# Designing a minibinder for a Streptomyces protease

The target is the nickel-type superoxide dismutase maturation protease of an unclassified Streptomyces, or possibly one domain of it.

Target sequence: MTDQGRDKRRPLGVAEVTGPSMVPTLLQGDQLLVHYGAVLRAGDVAVLCHPLQQDLLIVKRLIERREGGWWVLGDSSAAEAMDSRAFGTVPDELLLGRVRARYRPLMPGRQRSAGVLLSWLLSAVRPVAADRDVSRRLRAR

Starting binder sequence: ENYSPEERKKIRSELAISYLEKAAKKFENEEYKKKNLKIILKVFGNMFSGLKKEFSKEKIEELKKILKEKIEKIKDEEVKEKFKKIFGIN

This is the structural model for those sequences.
């Protein structure tokens, strides 16, 4: 995942999703609008430094606050559990920003009929809202 | 695919060992150590606390024995002692 985290005068940035852990909320190739420095709450989707490979950026959902930071999980039940189930509570210092929206490029090779282009335009940009139902279901895991 | 609870426990213990070895190697670089030691120790503390809640006392002692072997190979005495403290190893 790439971003422009060095530019502190710009609290917004773009990052690309490169793994399956947030399926179906985010798909590989999605472009994320990231609000760096945003106040984070349970249910938010956040960009953070991987706790054990801190030059690697990852995207997870904030589940609940615990002593020492946040419990974070990927939305996908099918992906490997490289989230708090593996590395535990994530210290606040590693949380970089809140994902506000995602842009989903038109898939290569799709037929480019008027119907396909209209459907894509209506769905290409979506907000990524906090979802306490998802957090509650993930917490039960 | 979904992992069973037992598979998840095994994966977590193997990751703890693997990441300890990787972190210890990276701390040989003084600039990296100065920047990252405090936060990485927090991460290992959180990870171990979570493992203690899920593993039996016997499994935790087995894990500590393996971790002790890896920690004793660390050349940097500060790093070695801080990891020992995190994992409760004498």
């Amino acid at each position: 995942m790439t971003d422009q985290g060095r530019d502190k005068r710009r609290p917004l940035g773009v990052a690309e999703v490169t793994g399956p852990s947030m399926v179906p909320t985010l798909l590989q190739g999605d472009q994320l609008l990231v609000h760096y420095g945003a106040v984070l709450r349970a249910g938010d989707v956040a960009v953070l430094c991987h706790p054990l490979q801190q030059d690697l950026l990852i995207v997870k959902r904030l589940i609940e606050r615990r002593e020492g930071g946040w419990w974070v999980l990927g939305d996908s039940s099918a992906a490997e559990a490289m989230d708090s189930r593996a590395f535990g509570t994530v210290p606040d210092e590693l949380l970089l920003g809140r994902v506000r929206a995602r842009y989903r490029p038109l898939m290569p090779g799709r037929q480019r009929s008027a119907g396909v282009l209209l459907s894509w335009l209506l769905s290409a940009v979506r907000p990524v809202a906090a979802d306490r139902d998802v957090s509650r279901r993930l917490r039960a895991r | 695919e979904n992992y069973s609870p037992e598979e998840r426990k095994k994966i977590r213990s193997e990751l703890a060992i693997s990441y300890l070895e990787k972190a210890a190697k990276k701390f040989e670089n003084e600039e990296y150590k100065k920047k990252n030691l405090k936060i990485i120790l927090k991460v290992f503390g959180n990870m171990f606390s979570g493992l203690k809640k899920e593993f039996s006392k016997e499994k935790i002692e087995e894990l500590k024995k393996i971790l002790k072997e890896k920690i004793e190979k660390i050349k940097d005495e500060e790093v070695k002692e801080k990891f020992k403290k995190i994992f409760g190893i004498n």

All structures and binding effects here are computed, and only experiments could confirm them.

## 1. V43A

Val43, in the binder's second helix, rests against the target's Pro51, Leu52 and Pro91. What does trimming it to alanine do?

Result: The mutant comes out ahead in the prediction and replaces the starting design as the incumbent. Ala43 still meets both prolines but leaves Leu52. Binder Arg8 gains a salt bridge with target Glu80, while binder Ile39 loses target Pro91. A smaller side chain may seat the helix more comfortably.

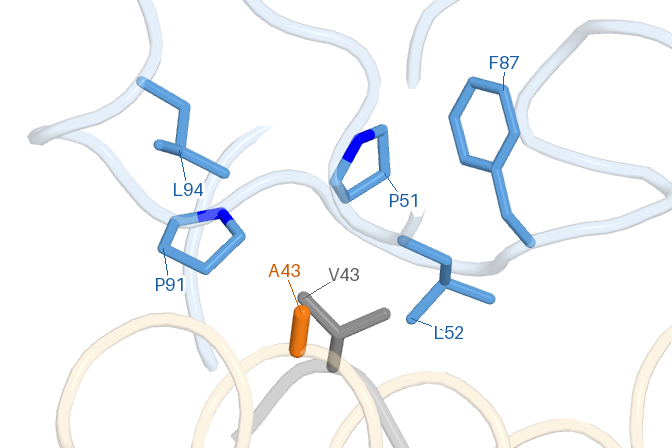
V43A beside target Pro51, Leu52 and Pro91, with the old side chain gray, the new one orange and target residues blue. The close-ups each come from a single predicted structure, whose polar contacts are dashed; only those that persist from model to model count as bonds in the text.

## 2. Y19E

In the binder's first helix, Tyr19 lies against target His50, Leu52 and Gln53. How does glutamate compare?

Result: Computed binding holds steady, and Tyr19 stays. Glu19 loses His50, keeps the other contacts and hydrogen-bonds to Gln53, while binder Leu15 reaches Leu52. These gains may offset the missing ring.

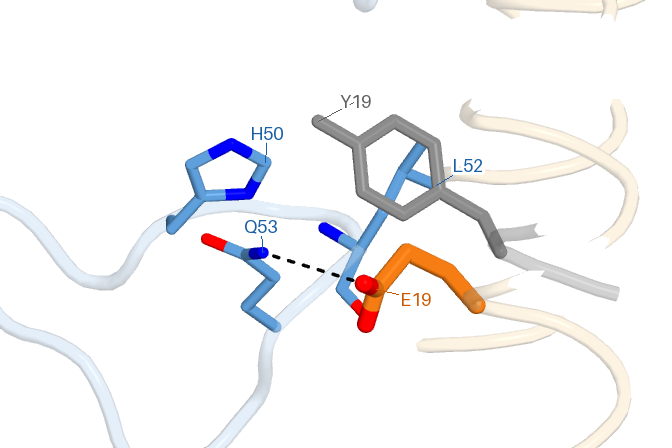
Y19E with target His50, Leu52 and Gln53.

## 3. N46Q

Binder Asn46, in the second helix, hydrogen-bonds to the backbone of target Gly68 and Thr89 and also leans on Thr89. What happens if its amide extends one carbon further?

Result: Predicted affinity is far lower, and the incumbent stands. The mutant has no reliable bound position. Glutamine offers the same chemistry, so reach and geometry probably matter here.

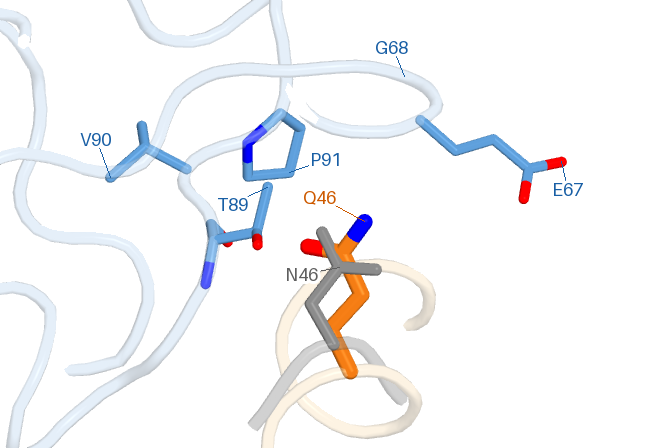
N46Q near target Gly68, Thr89 and Pro91.

## 4. R12Y

Arg12, in the binder's first helix, touches target Ala86. Does an aromatic ring change matters?

Result: The prediction is about level, so the mutation is not kept. Tyr12 contacts target Arg85 and Ala86 and hydrogen-bonds to the Arg85 backbone. The positive charge at position 12 seems dispensable.

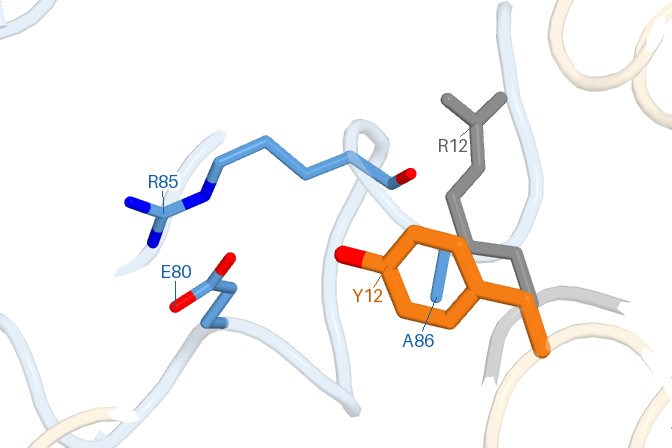
R12Y with target Glu80, Arg85 and Ala86.

## 5. R12Y + Y19M + I39G + A43I

Binder Arg12 touches target Ala86, and binder Tyr19 covers target His50, Leu52 and Gln53. In the binder's second helix, Ile39 meets target Glu93 and Leu94, and Ala43 meets target Pro51 and Pro91. What follows from changing all four?

Result: This mutant falls far behind in the prediction and is dropped. Its placement on the target is uncertain. Glycine could loosen the helix and isoleucine could crowd the prolines, but this combination cannot separate the causes.

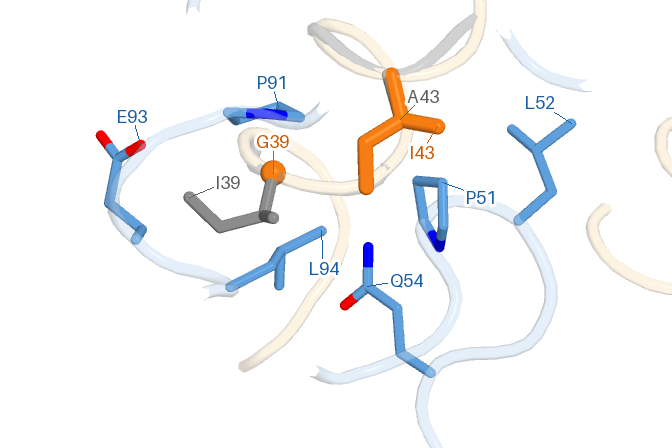
A43I and I39G overlaid on the incumbent's pose, near target Pro51, Pro91, Glu93 and Leu94.

## 6. N46G

Binder Asn46 bonds to the target backbone at Gly68 and Thr89. What is the effect of removing its side chain?

Result: Computed binding goes down sharply, and Asn46 remains. No dependable pose emerges. Since both glycine and glutamine fare badly, the site appears to need an amide at asparagine's length.

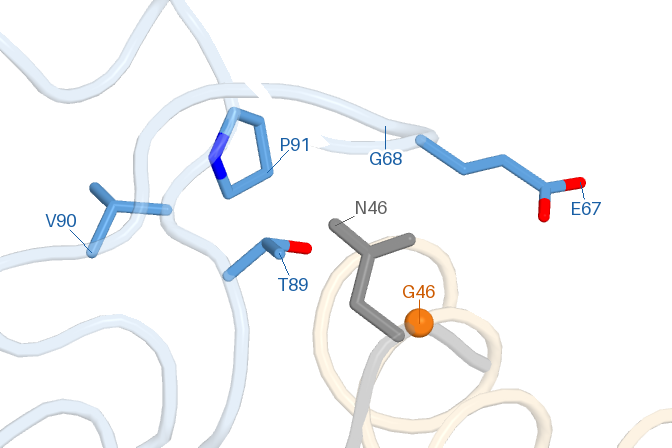
N46G near target Gly68, Thr89 and Pro91.

## 7. E1N + L15F + K26Y + F44Y

The binder's terminal Glu1 and first-helix Leu15 have no lasting target contacts. Its Lys26, later in that helix, forms a salt bridge with target Asp55, and its second-helix Phe44 touches target Leu52. How does this set fare?

Result: The set is predicted to improve binding, and this mutant becomes the incumbent. In a shifted pose, Asn1 grazes target Ala78 and Phe15 meets target Met82. Tyr26 lies against target Gln54 and Asp55, hydrogen-bonding to the latter. Tyr44 keeps Leu52 and bonds to its backbone.

Binder Lys22 now pairs with Asp55, and binder Tyr32 and the Ala23 backbone bond to Gln54, though binder Arg8 loses target Glu80. Added packing and hydrogen bonding plausibly help, but no single mutation can be credited.

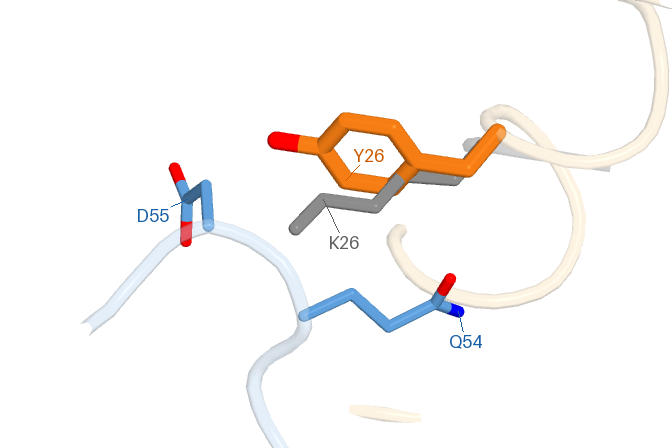
K26Y beside target Gln54 and Asp55, with the old binder overlaid on the new pose.

## 8. R12I

Binder Arg12 now touches target Ala86 and hydrogen-bonds to the backbone of target Arg85. What does a branched hydrocarbon do here?

Result: Predicted affinity is higher, and the mutant takes over as incumbent. Ile12 nestles among target Leu52, Met82, Ala86 and Phe87. Binder Arg8 settles against Arg85 and Ala86, and binder Lys9 bonds to the Arg85 backbone. Hydrogen bonds from binder Tyr19 to target Gln53 and binder Asn46 to target Gly68 disappear.

Isoleucine probably fits this hydrophobic patch better than charged arginine. Tyrosine, tried in an earlier background, stayed near Arg85 and Ala86, so shape may matter too.

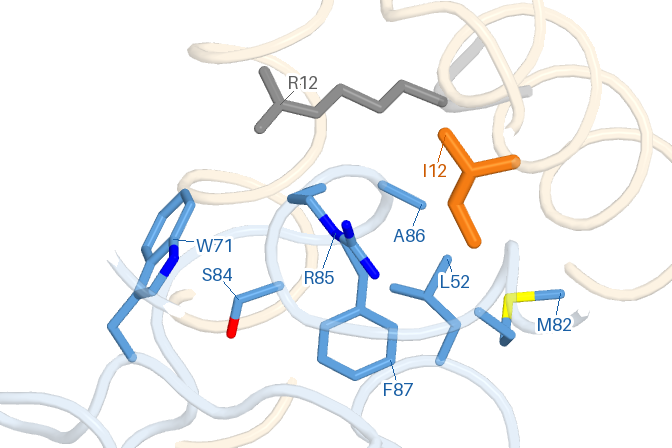
R12I among target Leu52, Met82, Ala86 and Phe87.

## 9. A43I

Binder Ala43 sits against target Pro51 and Pro91. What does isoleucine do on its own?

Result: The mutation is predicted to impair binding severely, so Ala43 stays. The binder cannot be placed with confidence. Alanine is favored, valine tolerated and isoleucine costly, which suggests a tight space. This mutation alone could account for mutant 5's decline.

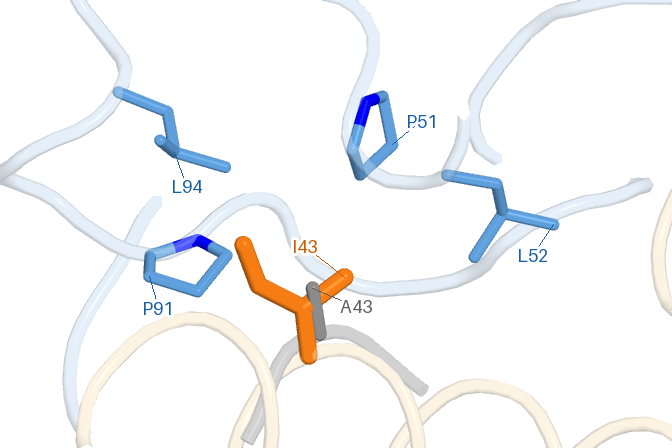
A43I overlaid on the incumbent's pose, beside target Pro51, Leu52, Pro91 and Leu94.

## 10. E31D

Glu31, in the binder's second helix, has no persistent target partner. Does shortening it matter?

Result: Predicted binding is essentially unchanged, and the incumbent remains. Asp31 also makes no stable contact, which likely explains the tie. A distant salt bridge appears between binder Arg8 and target Asp83, without evident benefit.

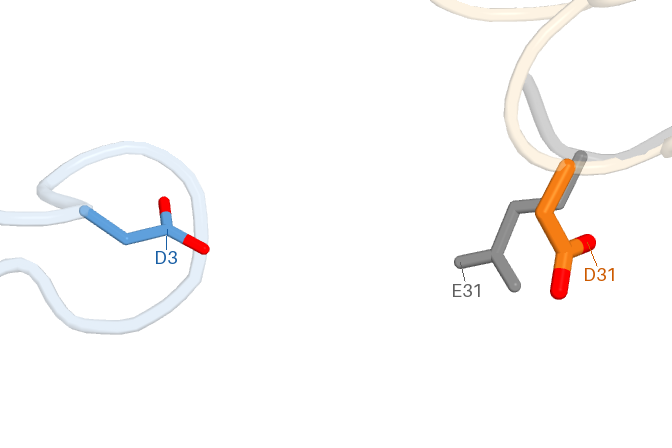
E31D with target Asp3.

## 11. R8H

Arg8, in the binder's first helix, rests on target Arg85 and Ala86, bringing like charges together. How does histidine compare?

Result: The two are roughly tied in the prediction, and Arg8 is retained. His8 keeps those contacts and adds target Ala81, bonding to its backbone. Binder Tyr19 bonds to the target's Gln54 backbone and binder Lys42 pairs with target Glu93, while binder Phe15 loses target His50. The charge repulsion may have cost little.

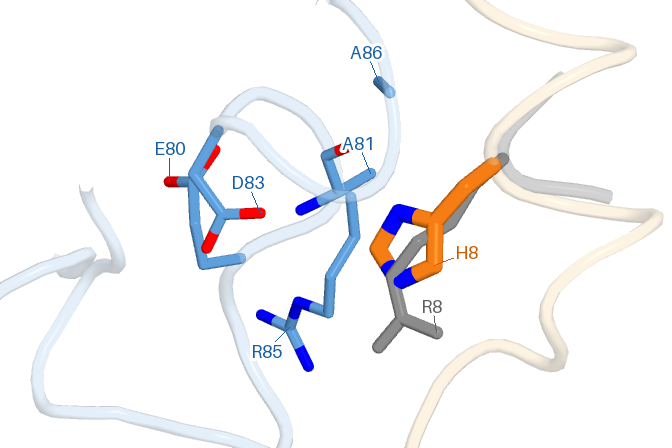
R8H with target Ala81, Arg85 and Ala86.

## 12. A23P

The backbone of binder Ala23, in the first helix, hydrogen-bonds to target Gln54. What does proline do here?

Result: In the prediction, the mutant scores far below the incumbent and is discarded. Pro23 has no consistent target contact, and binder Arg8 and Lys9 lose their contacts around target Arg85. Proline lacks a backbone NH and can kink helices, which could explain such distant losses.

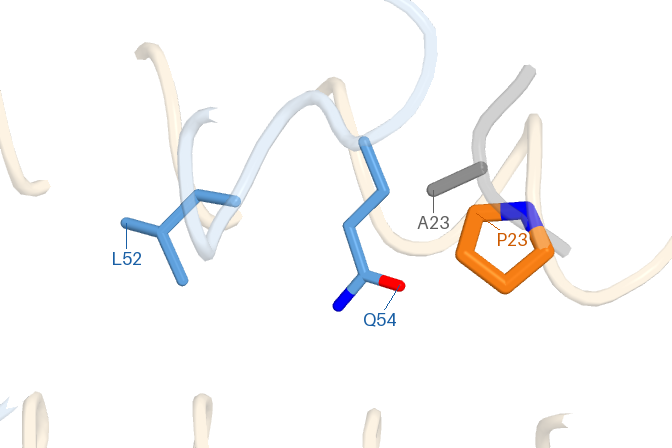
A23P near target Leu52 and Gln54.

## 13. Y3V

Tyr3, in the binder's opening loop, lies on target Glu80 and Ala81. What changes with valine?

Result: Computed binding hardly moves, so the incumbent holds. Val3 no longer stays in touch with the target, suggesting that the ring contributes little.

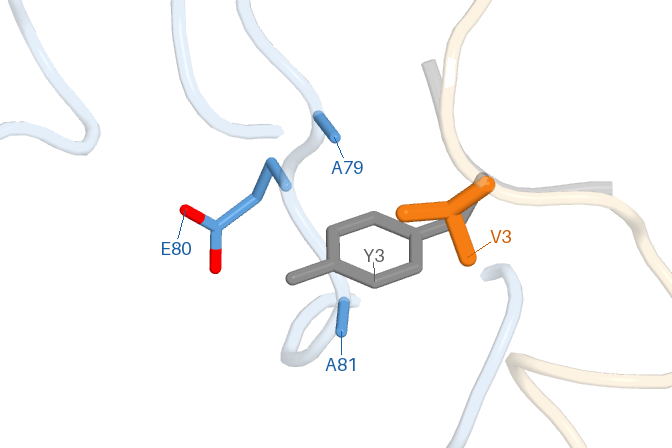
Y3V near target Ala79, Glu80 and Ala81.

## 14. Y3K

Binder Tyr3 touches target Ala81 and the acidic Glu80. How does a positive charge fare here?

Result: Predicted affinity is similar, and Tyr3 stays. Lys3 forms a salt bridge with Glu80. Binder Ile11 reaches target Met82 and binder Tyr19 bonds to the target's Gln54 backbone, but binder Phe15 leaves target His50 and Met82. These changes may cancel, or the loop may simply matter little.

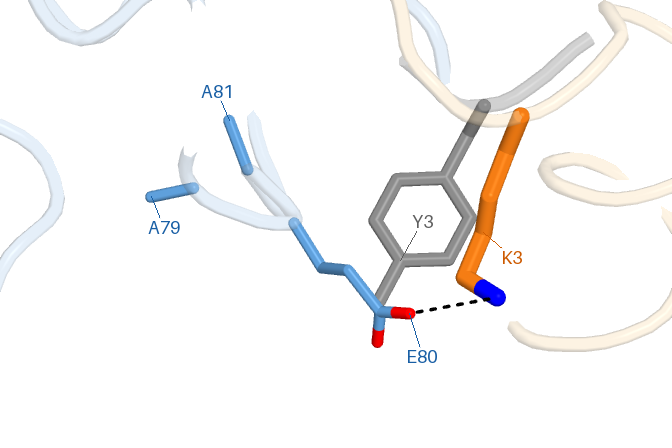
Y3K near target Ala79, Glu80 and Ala81.

## 15. I39V

Binder Ile39 contacts target Glu93 and Leu94. What does losing one carbon do?

Result: The prediction shows no clear difference, and Ile39 is kept. Val39 preserves both contacts and adds target Pro91, while binder Lys42 pairs with Glu93. Either branched side chain seems adequate.

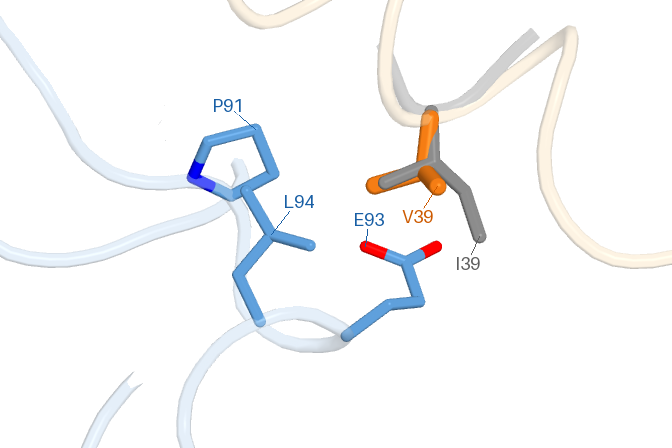
I39V with target Pro91, Glu93 and Leu94.

## 16. I39P

Binder Ile39 meets target Glu93 and Leu94 from within the second helix. What happens with proline?

Result: Computed binding stays about the same, leaving the incumbent in place. Pro39 touches only Glu93, and binder Tyr26 slips off target Gln54. The Leu94 contact appears optional, though the contacts do not explain why this helix tolerates proline.

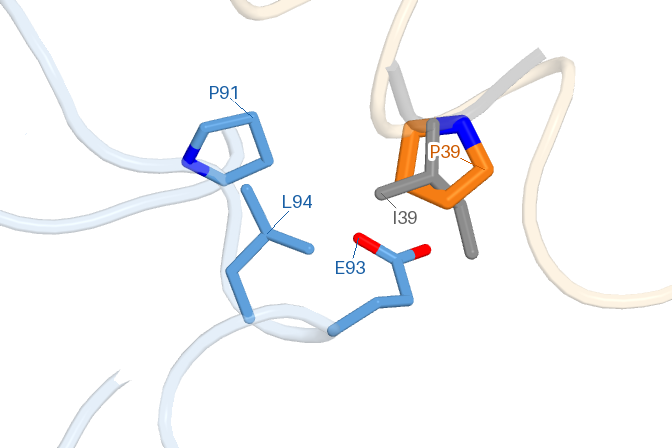
I39P with target Pro91, Glu93 and Leu94.

## The final design

The best design is mutant 8, carrying E1N + R12I + L15F + K26Y + V43A + F44Y. It comes out far ahead of the start in the prediction, with a confidently modelled interface.

Final binder sequence: NNYSPEERKKIISEFAISYLEKAAKYFENEEYKKKNLKIILKAYGNMFSGLKKEFSKEKIEELKKILKEKIEKIKDEEVKEKFKKIFGIN

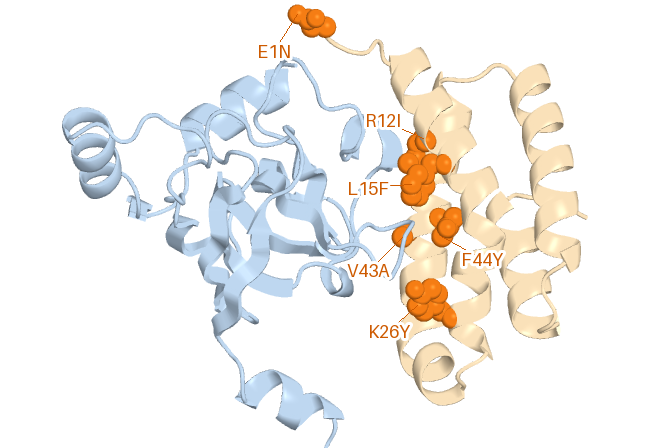
The final complex, with the target pale blue, the binder pale orange and side chains that differ from the start as orange spheres.

## What this target wants

The predictions favor a branched hydrophobic residue at binder position 12, against target Leu52, Met82, Ala86 and Phe87. They favor a small residue at binder position 43, facing target Pro51 and Pro91, and asparagine at binder position 46, bonding to the target's Thr89 backbone.

Aromatic binder residues Phe15, Tyr26 and Tyr44 are favored as a group. They cover target Met82 and the loop from His50 to Asp55, where the tyrosines add hydrogen bonds.

Binder positions 3, 8, 19, 31 and 39 tolerate the single substitutions tried, and extra salt bridges in those mutants bring no clear predicted gain. The predictions argue against isoleucine at binder position 43, glutamine or glycine at 46, and proline at 23.